Interviewer: What is the target, and where does the binder sit?

Designer: It is a polyketide cyclase/dehydrase from Actinomycetes. The binder, a nanobody, sits where a helix meets strands and loops. Both the structures and the binding outcomes are computed, not measured.

Interviewer: The target sequence is: MKNTASESRHISTHIDRPAKAVYDYASTPSNLPQWAHGLGTSIAEIDGQWIADSSPLGRVVVAFAPENEFGVLDHDVTLPSGETVYNPVRVIADGSGCEVVFTLRRQPDMSDEDFQRDTDAVTRDLATLKQVMERAY

The starting nanobody, numbered sequentially rather than by an antibody scheme, is: ELQLVESGGGLVQAGGSLTVSCAASGRLSDNMNLGWSRQAPGKERELVAVIDSDGDLEYADTVKGRFTISRDNAKNTLYLQMNSLKPEDTAMYYCAAQLASPGLQNYWGQGTQVTVSG

Backbone model:
């Protein structure tokens, strides 16, 4: 059914902390402004939704997959336009530490330049998460 | 890194018209949501007008019928045509772009002041 196969990049970082600690931190929405640079400086739960005031164009809604024991950090970000962006993310045990993998998918009609901007942004966010976790533990 | 620069603000009489412009330093991707927000002193930032990545237009209720957002892809420029201006339209007007993607890149300018007297 697909006219063109979507390009994916698996962007990962190793964090020298237990997978559960990283999962618990990263799956807690109030922590997102500490490492997810696109979500701005604040997030609050309003009427059962987690809303970040991250954009001059309005607020975004962040929704994580249900709490789980499998390291699934998949989440949706809904933009002020109503458009939803899906982010598949996994925390995978790796010895006494873990690996966090963000599967970045090229959006429809996205230029190579924009896809690289995405790649750079996600790489920076994962590096920040690593810094935060390794400093706290 | 994409830079956005607003221009065209100024002093205008109530009932008048003004167009503000937003020049981008590079290509404004079709995958971007583009828009204008405004902030008056002591007030929260208010979304004014948006062209989303599908090309659909949205306006704040306070400006519907008076303001028109548009873009010129050849010039990498976003416009806000403001008609029937009121003193309550006085604000700093900010151009913004948001890449609709996992990286969620936001770009915004320093603003241009619009002051409506009378």
């Amino acid at each position: 059914m697909k006219n063109t196969a979507s390009e994916s990049r698996h962007i990962s970082t190793h964090i020298d902390r237990p997978a559960k600690a990283v999962y618990d931190y990263a799956s807690t929405p109030s922590n997102l402004p500490q490492w997810a640079h696109g979500l701005g400086t604040s997030i609050a739960e309003i009427d059962g939704q987690w809303i970040a005031d991250s954009s001059p164009l309005g607020r975004v809604v962040v929704a994580f997959a249900p709490e789980n024991e499998f390291g699934v950090l998949d989440h949706d970000v809904t933009l002020p336009s109503g458009e939803t962006v899906y982010n598949p993310v996994r925390v995978i045990a790796d010895g006494s530490g873990c690996e966090v993998v963000f599967t970045l998918r090229r959006q429809p009609d996205m230029s190579d330049e924009d896809f690289q901007r995405d790649t750079d942004a996600v790489t920076r966010d994962l590096a920040t998460l690593k810094q935060v976790m390794e400093r706290a533990y | 890194e994409l830079q956005l620069v607003e221009s065209g603000g100024g002093l205008v009489q109530a009932g008048g018209s003004l167009t503000v412009s937003c020049a981008a330093s590079g290509r404004l991707s079709d995958n971007m949501n583009l828009g204008w927000s405004r902030q008056a002193p002591g007030k929260e930032r208010e979304l004014v007008a948006v062209i989303d990545s599908d090309g659909d237009l949205e306006y704040a209720d306070t400006v519907k019928g008076r303001f028109t957002i548009s873009r010129d892809n050849a010039k990498n420029t976003l416009y806000l045509q403001m008609n029937s201006l009121k003193p309550e339209d006085t604000a700093m007007y900010y151009c913004a772009a948001q890449l609709a993607s996992p990286g969620l890149q936001n770009y915004w300018g320093q603003g241009t002041q619009v002051t409506v007297s009378g």

Does A100L/S101G/G103F weaken or strengthen association with the target?

Designer: Neither, as predicted, so the start remains the running best. In CDR3, L100 rests against target L79 and E83, and F103 reaches target W35, L39 and their neighbours. Positions 101 and 103 lose their hydrogen bonds to target D118, however, which may cancel the added packing.

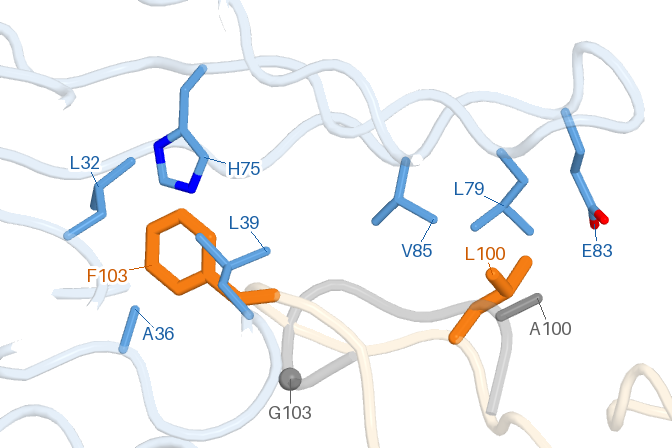
G103F and A100L, old side chains gray and new orange, with target L39, L79 and E83 in blue. The close-ups each come from a single predicted structure, whose polar contacts are dashed; some don't hold up in repeat predictions, and the text doesn't count them.

Interviewer: Is N31D/N33G/Y107T worse at binding than the running best?

Designer: Yes, it is predicted to be worse. The original CDR1 and CDR3 residues only graze the target, and the variant cannot be placed reliably, so contacts don't explain the loss.

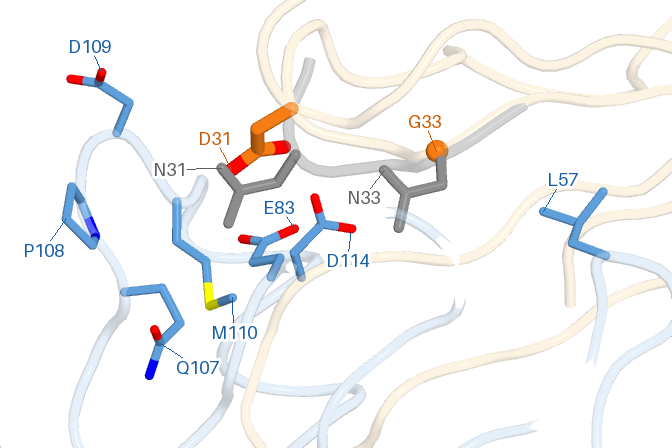
N33G and N31D, with target L57, E83 and M110.

Interviewer: Gain, loss or no change from S29R/L99I/P102M?

Designer: No real change is predicted. In CDR1, R29 replaces a hydrogen bond to target D114 with salt bridges to target D114 and D118. M102 gains a backbone bond to target N87 but sheds some of proline's packing, perhaps an even trade. I99 stays peripheral.

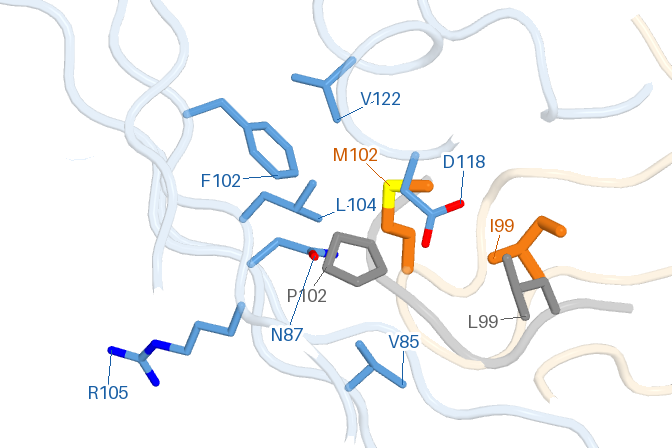
P102M and L99I, with target N87, L104 and D118.

Interviewer: Is binding enhanced by M32D/A100I/S101D?

Designer: No, predicted binding is diminished, and no dependable pose emerges. S101 hydrogen-bonds to target D118, so an aspartate there might be repelled, though the other substitutions could also be responsible.

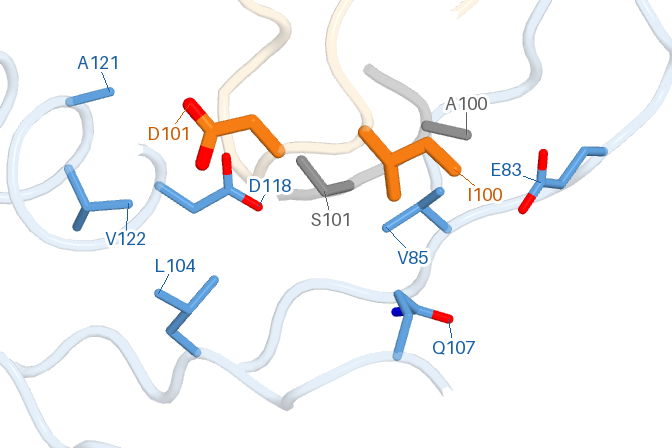
S101D and A100I, with target E83, V85 and D118.

Interviewer: Does G35L/N106D/Y107V weaken or strengthen the association?

Designer: It greatly weakens the modelled association. In the running best, N106 bonds to the backbone of target G38, while G35 and Y107 brush target L57 and R117. The variant's placement is too uncertain to reveal a cause.

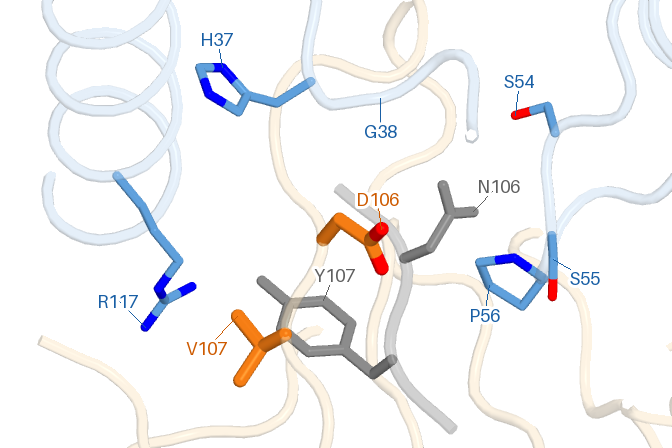
N106D and Y107V, with target G38, P56 and R117.

Interviewer: Is N31R/A100V worse at binding than the running best?

Designer: No, it is predicted to be better and becomes the running best. Where asparagine hardly reaches, the longer, positive R31 forms a salt bridge with target E83, lies against target Q107 and M110, and bonds to the backbone of target P108. V100 turns alanine's glancing contact with target L79 into hydrophobic packing. Either substitution could account for the gain.

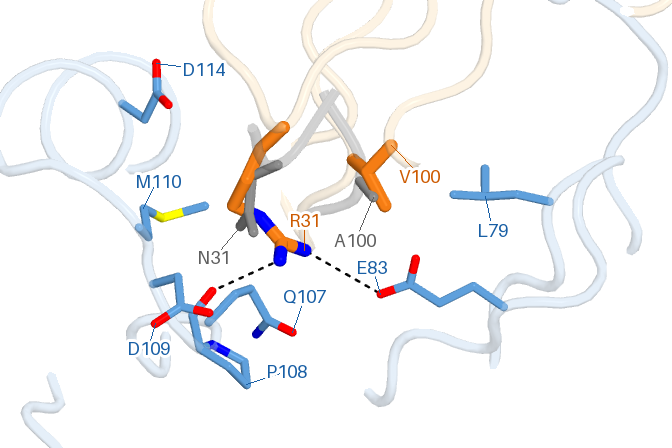
N31R and A100V, with target L79, E83, Q107 and M110.

Interviewer: Gain, loss or no change from S101G/P102G/G103A?

Designer: A predicted gain, and all three carry forward. CDR3 gives up serine's bond to target D118 and proline's packing, and R31 loses its bond to target P108. In return, the G102 backbone bonds to target N87 and D118, while A103 keeps its backbone bond to that aspartate and meets target A121. Replacing proline frees a backbone NH, which may help the loop settle against the helix.

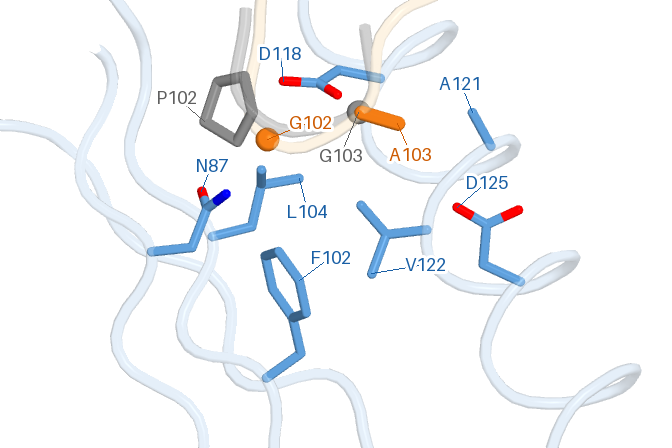
P102G and G103A, with target N87, D118 and A121.

Interviewer: Is binding enhanced by R27Y/G101T?

Designer: No, it is predicted to be greatly diminished. In CDR1, R27 has a salt bridge to target D114 and a hydrogen bond to target S111; tyrosine offers only a backbone bond to target R117. T101 adds packing and a bond to target D118. The lost charge is a plausible cause, though position 101 may also need glycine's flexibility.

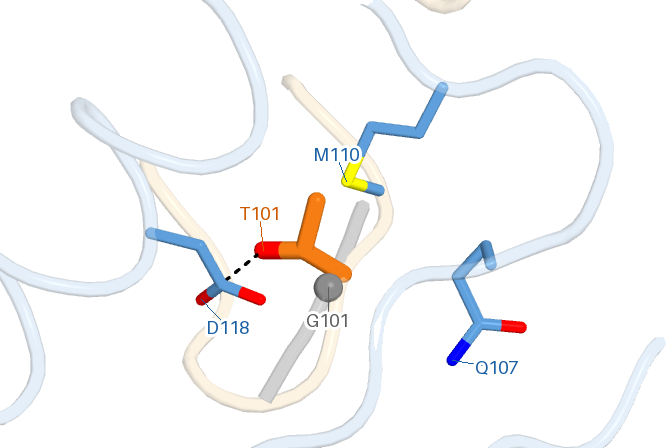
G101T, with target Q107, M110 and D118.

Interviewer: Does S29Y/R31K/G35R weaken or strengthen the association?

Designer: It weakens it sharply in the prediction. Y29 trades the hydrogen bond to target D114 for packing, and K31, though still positive, loses the bridge to target E83. R35 reaches the backbone of target P56 and L57, but its bulk may displace binder L47 and Q98, which lose their contacts with that loop.

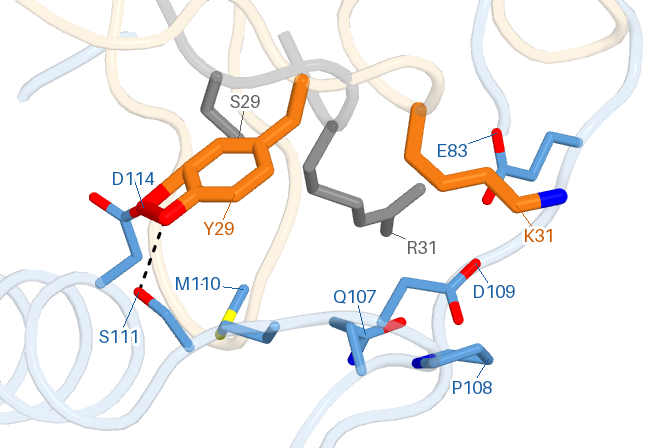
R31K and S29Y, with target E83, P108 and D114.

Interviewer: Is M32F/D52Y/E58D worse at binding than the running best?

Designer: No, it is predicted to be equivalent and is not kept. In CDR2, Y52 leans on target S81, which aspartate only skims, but F32 stays marginal and D58 makes no lasting contact. Binder Q105 also loses its bond to the backbone of target R117.

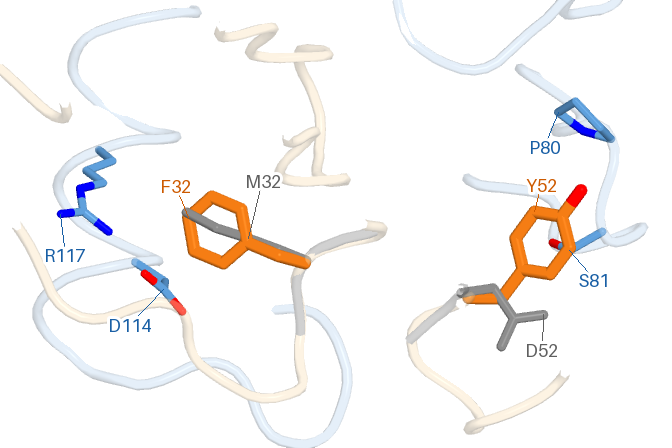
D52Y and M32F, with target S81, D114 and R117.

Interviewer: Gain, loss or no change from S29R/R31F/Q105G?

Designer: A large predicted loss. R29 drops serine's bond to target D114, F31 cannot bridge to target E83, and G105 gives up glutamine's hold on target R117 and A121. Binder D30 also ends up near target D114, where like charges probably repel.

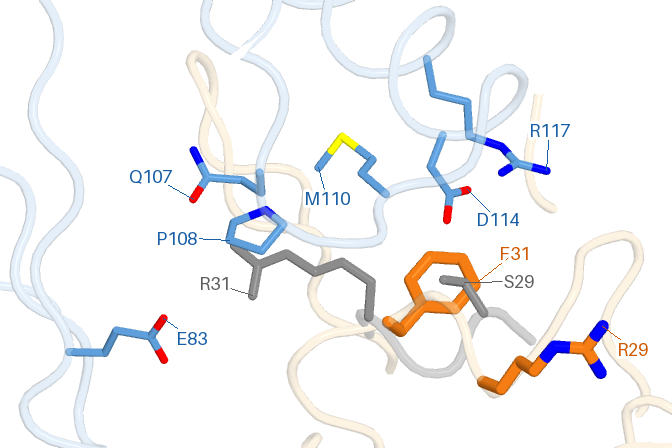
R31F and S29R, with target E83, D114 and R117.

Interviewer: Is binding enhanced by D52E/S53A?

Designer: No, predicted binding is essentially unaltered, and the running best stands. Either acid at 52 only grazes target S81, and A53 removes a faint contact with target E83, so little seems to be at stake.

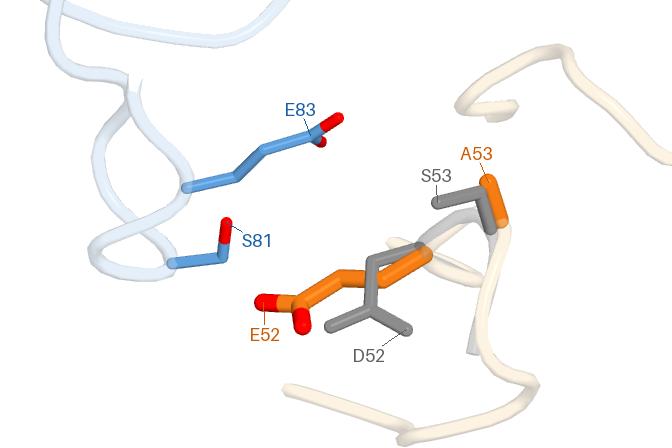
D52E and S53A, with target S81 and E83.

Interviewer: Does D52Y/S53T/L99F weaken or strengthen the association?

Designer: It strengthens the predicted association, giving a new running best. F99 extends leucine's packing against target D114 and R117 to target M110 and D118. T53 firms a faint contact with target E83 into a hydrogen bond, and Y52 rests on target S81. Since Y52 also appears in a neutral design, the other two seem likelier contributors, though neither is isolated.

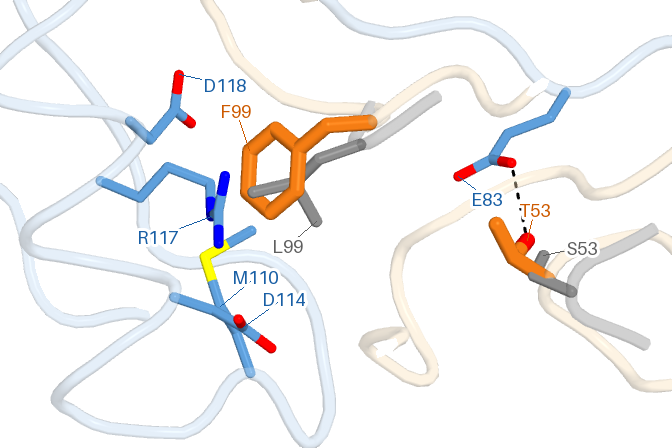
L99F and S53T, with target E83, M110, R117 and D118.

Interviewer: Is G35I/Q98I/G102L worse at binding than the running best?

Designer: Yes, it is predicted to be far worse. Both isoleucines meet target L57, and L102 lies against target F102 and L104. But position 98 loses its hydrogen bond to target S55, position 102 its bond to target N87, and R31 its bridge to target E83. The extra bulk may push the loops out of place.

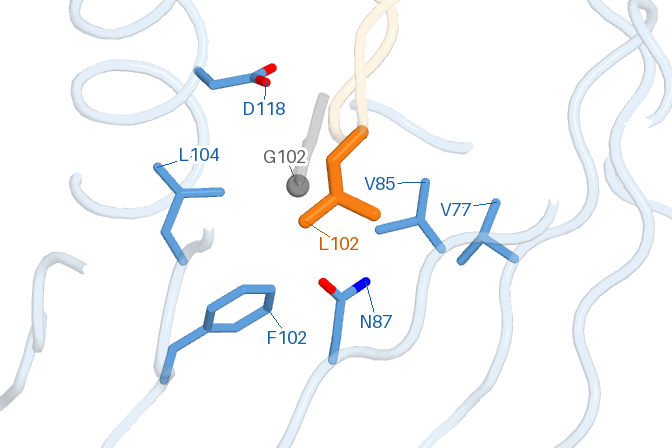
G102L, with target N87, F102, L104 and D118.

Interviewer: Gain, loss or no change from N33Y/L34G/L104N?

Designer: A predicted loss. Binder L104 covers hydrophobic target V60, V77 and L79; asparagine leaves them and bonds to the backbone of target G38, probably a poor exchange. Y33 gains packing against target L57 and S81, but T53 loses its bond to target E83. G34, hardly in contact, might loosen the nanobody's fold.

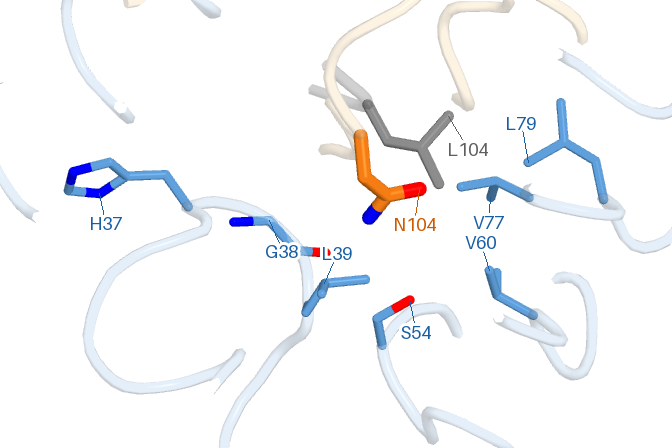
L104N, with target G38, V60, V77 and L79.

Interviewer: Which design is best overall?

Designer: The one carrying N31R/D52Y/S53T/L99F/A100V/S101G/P102G/G103A. It is predicted to bind far better than the start, with a confidently modelled interface.

Its sequence is: ELQLVESGGGLVQAGGSLTVSCAASGRLSDRMNLGWSRQAPGKERELVAVIYTDGDLEYADTVKGRFTISRDNAKNTLYLQMNSLKPEDTAMYYCAAQFVGGALQNYWGQGTQVTVSG

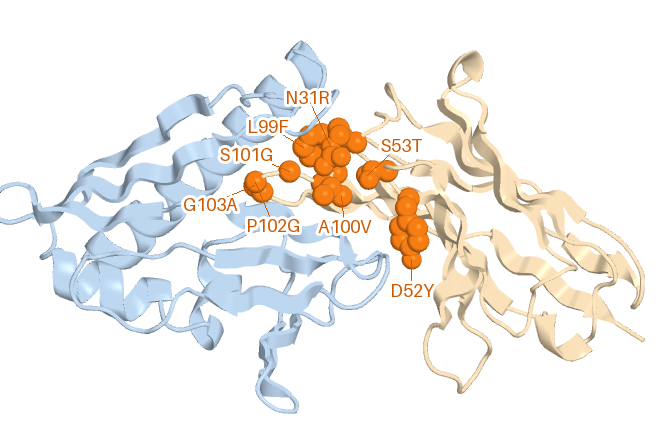
The final complex, target pale blue and binder pale orange, with side chains that differ from the start as orange spheres.

Interviewer: What does this target want from a binder?

Designer: The predictions favor arginines in CDR1 facing its acids: R27 at target E113 and D114, and R31 at target E83. The small hydroxyl side chains of S29 and T53 add hydrogen bonds to target D114 and E83, respectively.

In CDR3, they favor small residues at 101 to 103, letting the backbone bond to target N87 and D118. Hydrophobic side chains flank that stretch: F99 against the target helix, V100 on target L79, and L104 over target V60, V77 and L79. The amides Q98, Q105 and N106 supply hydrogen bonds to target S55 and the backbones of target R117 and G38, while framework L47 and W108 cover target L57 and P56.

Because the substitutions come in groups, the cautions are inferences. The predictions disfavor designs that remove either arginine, put bulk at 35, make 104 polar, or strip away those amides. Extra packing alone does not appear to pay when it costs the salt bridges and hydrogen bonds that position the loops.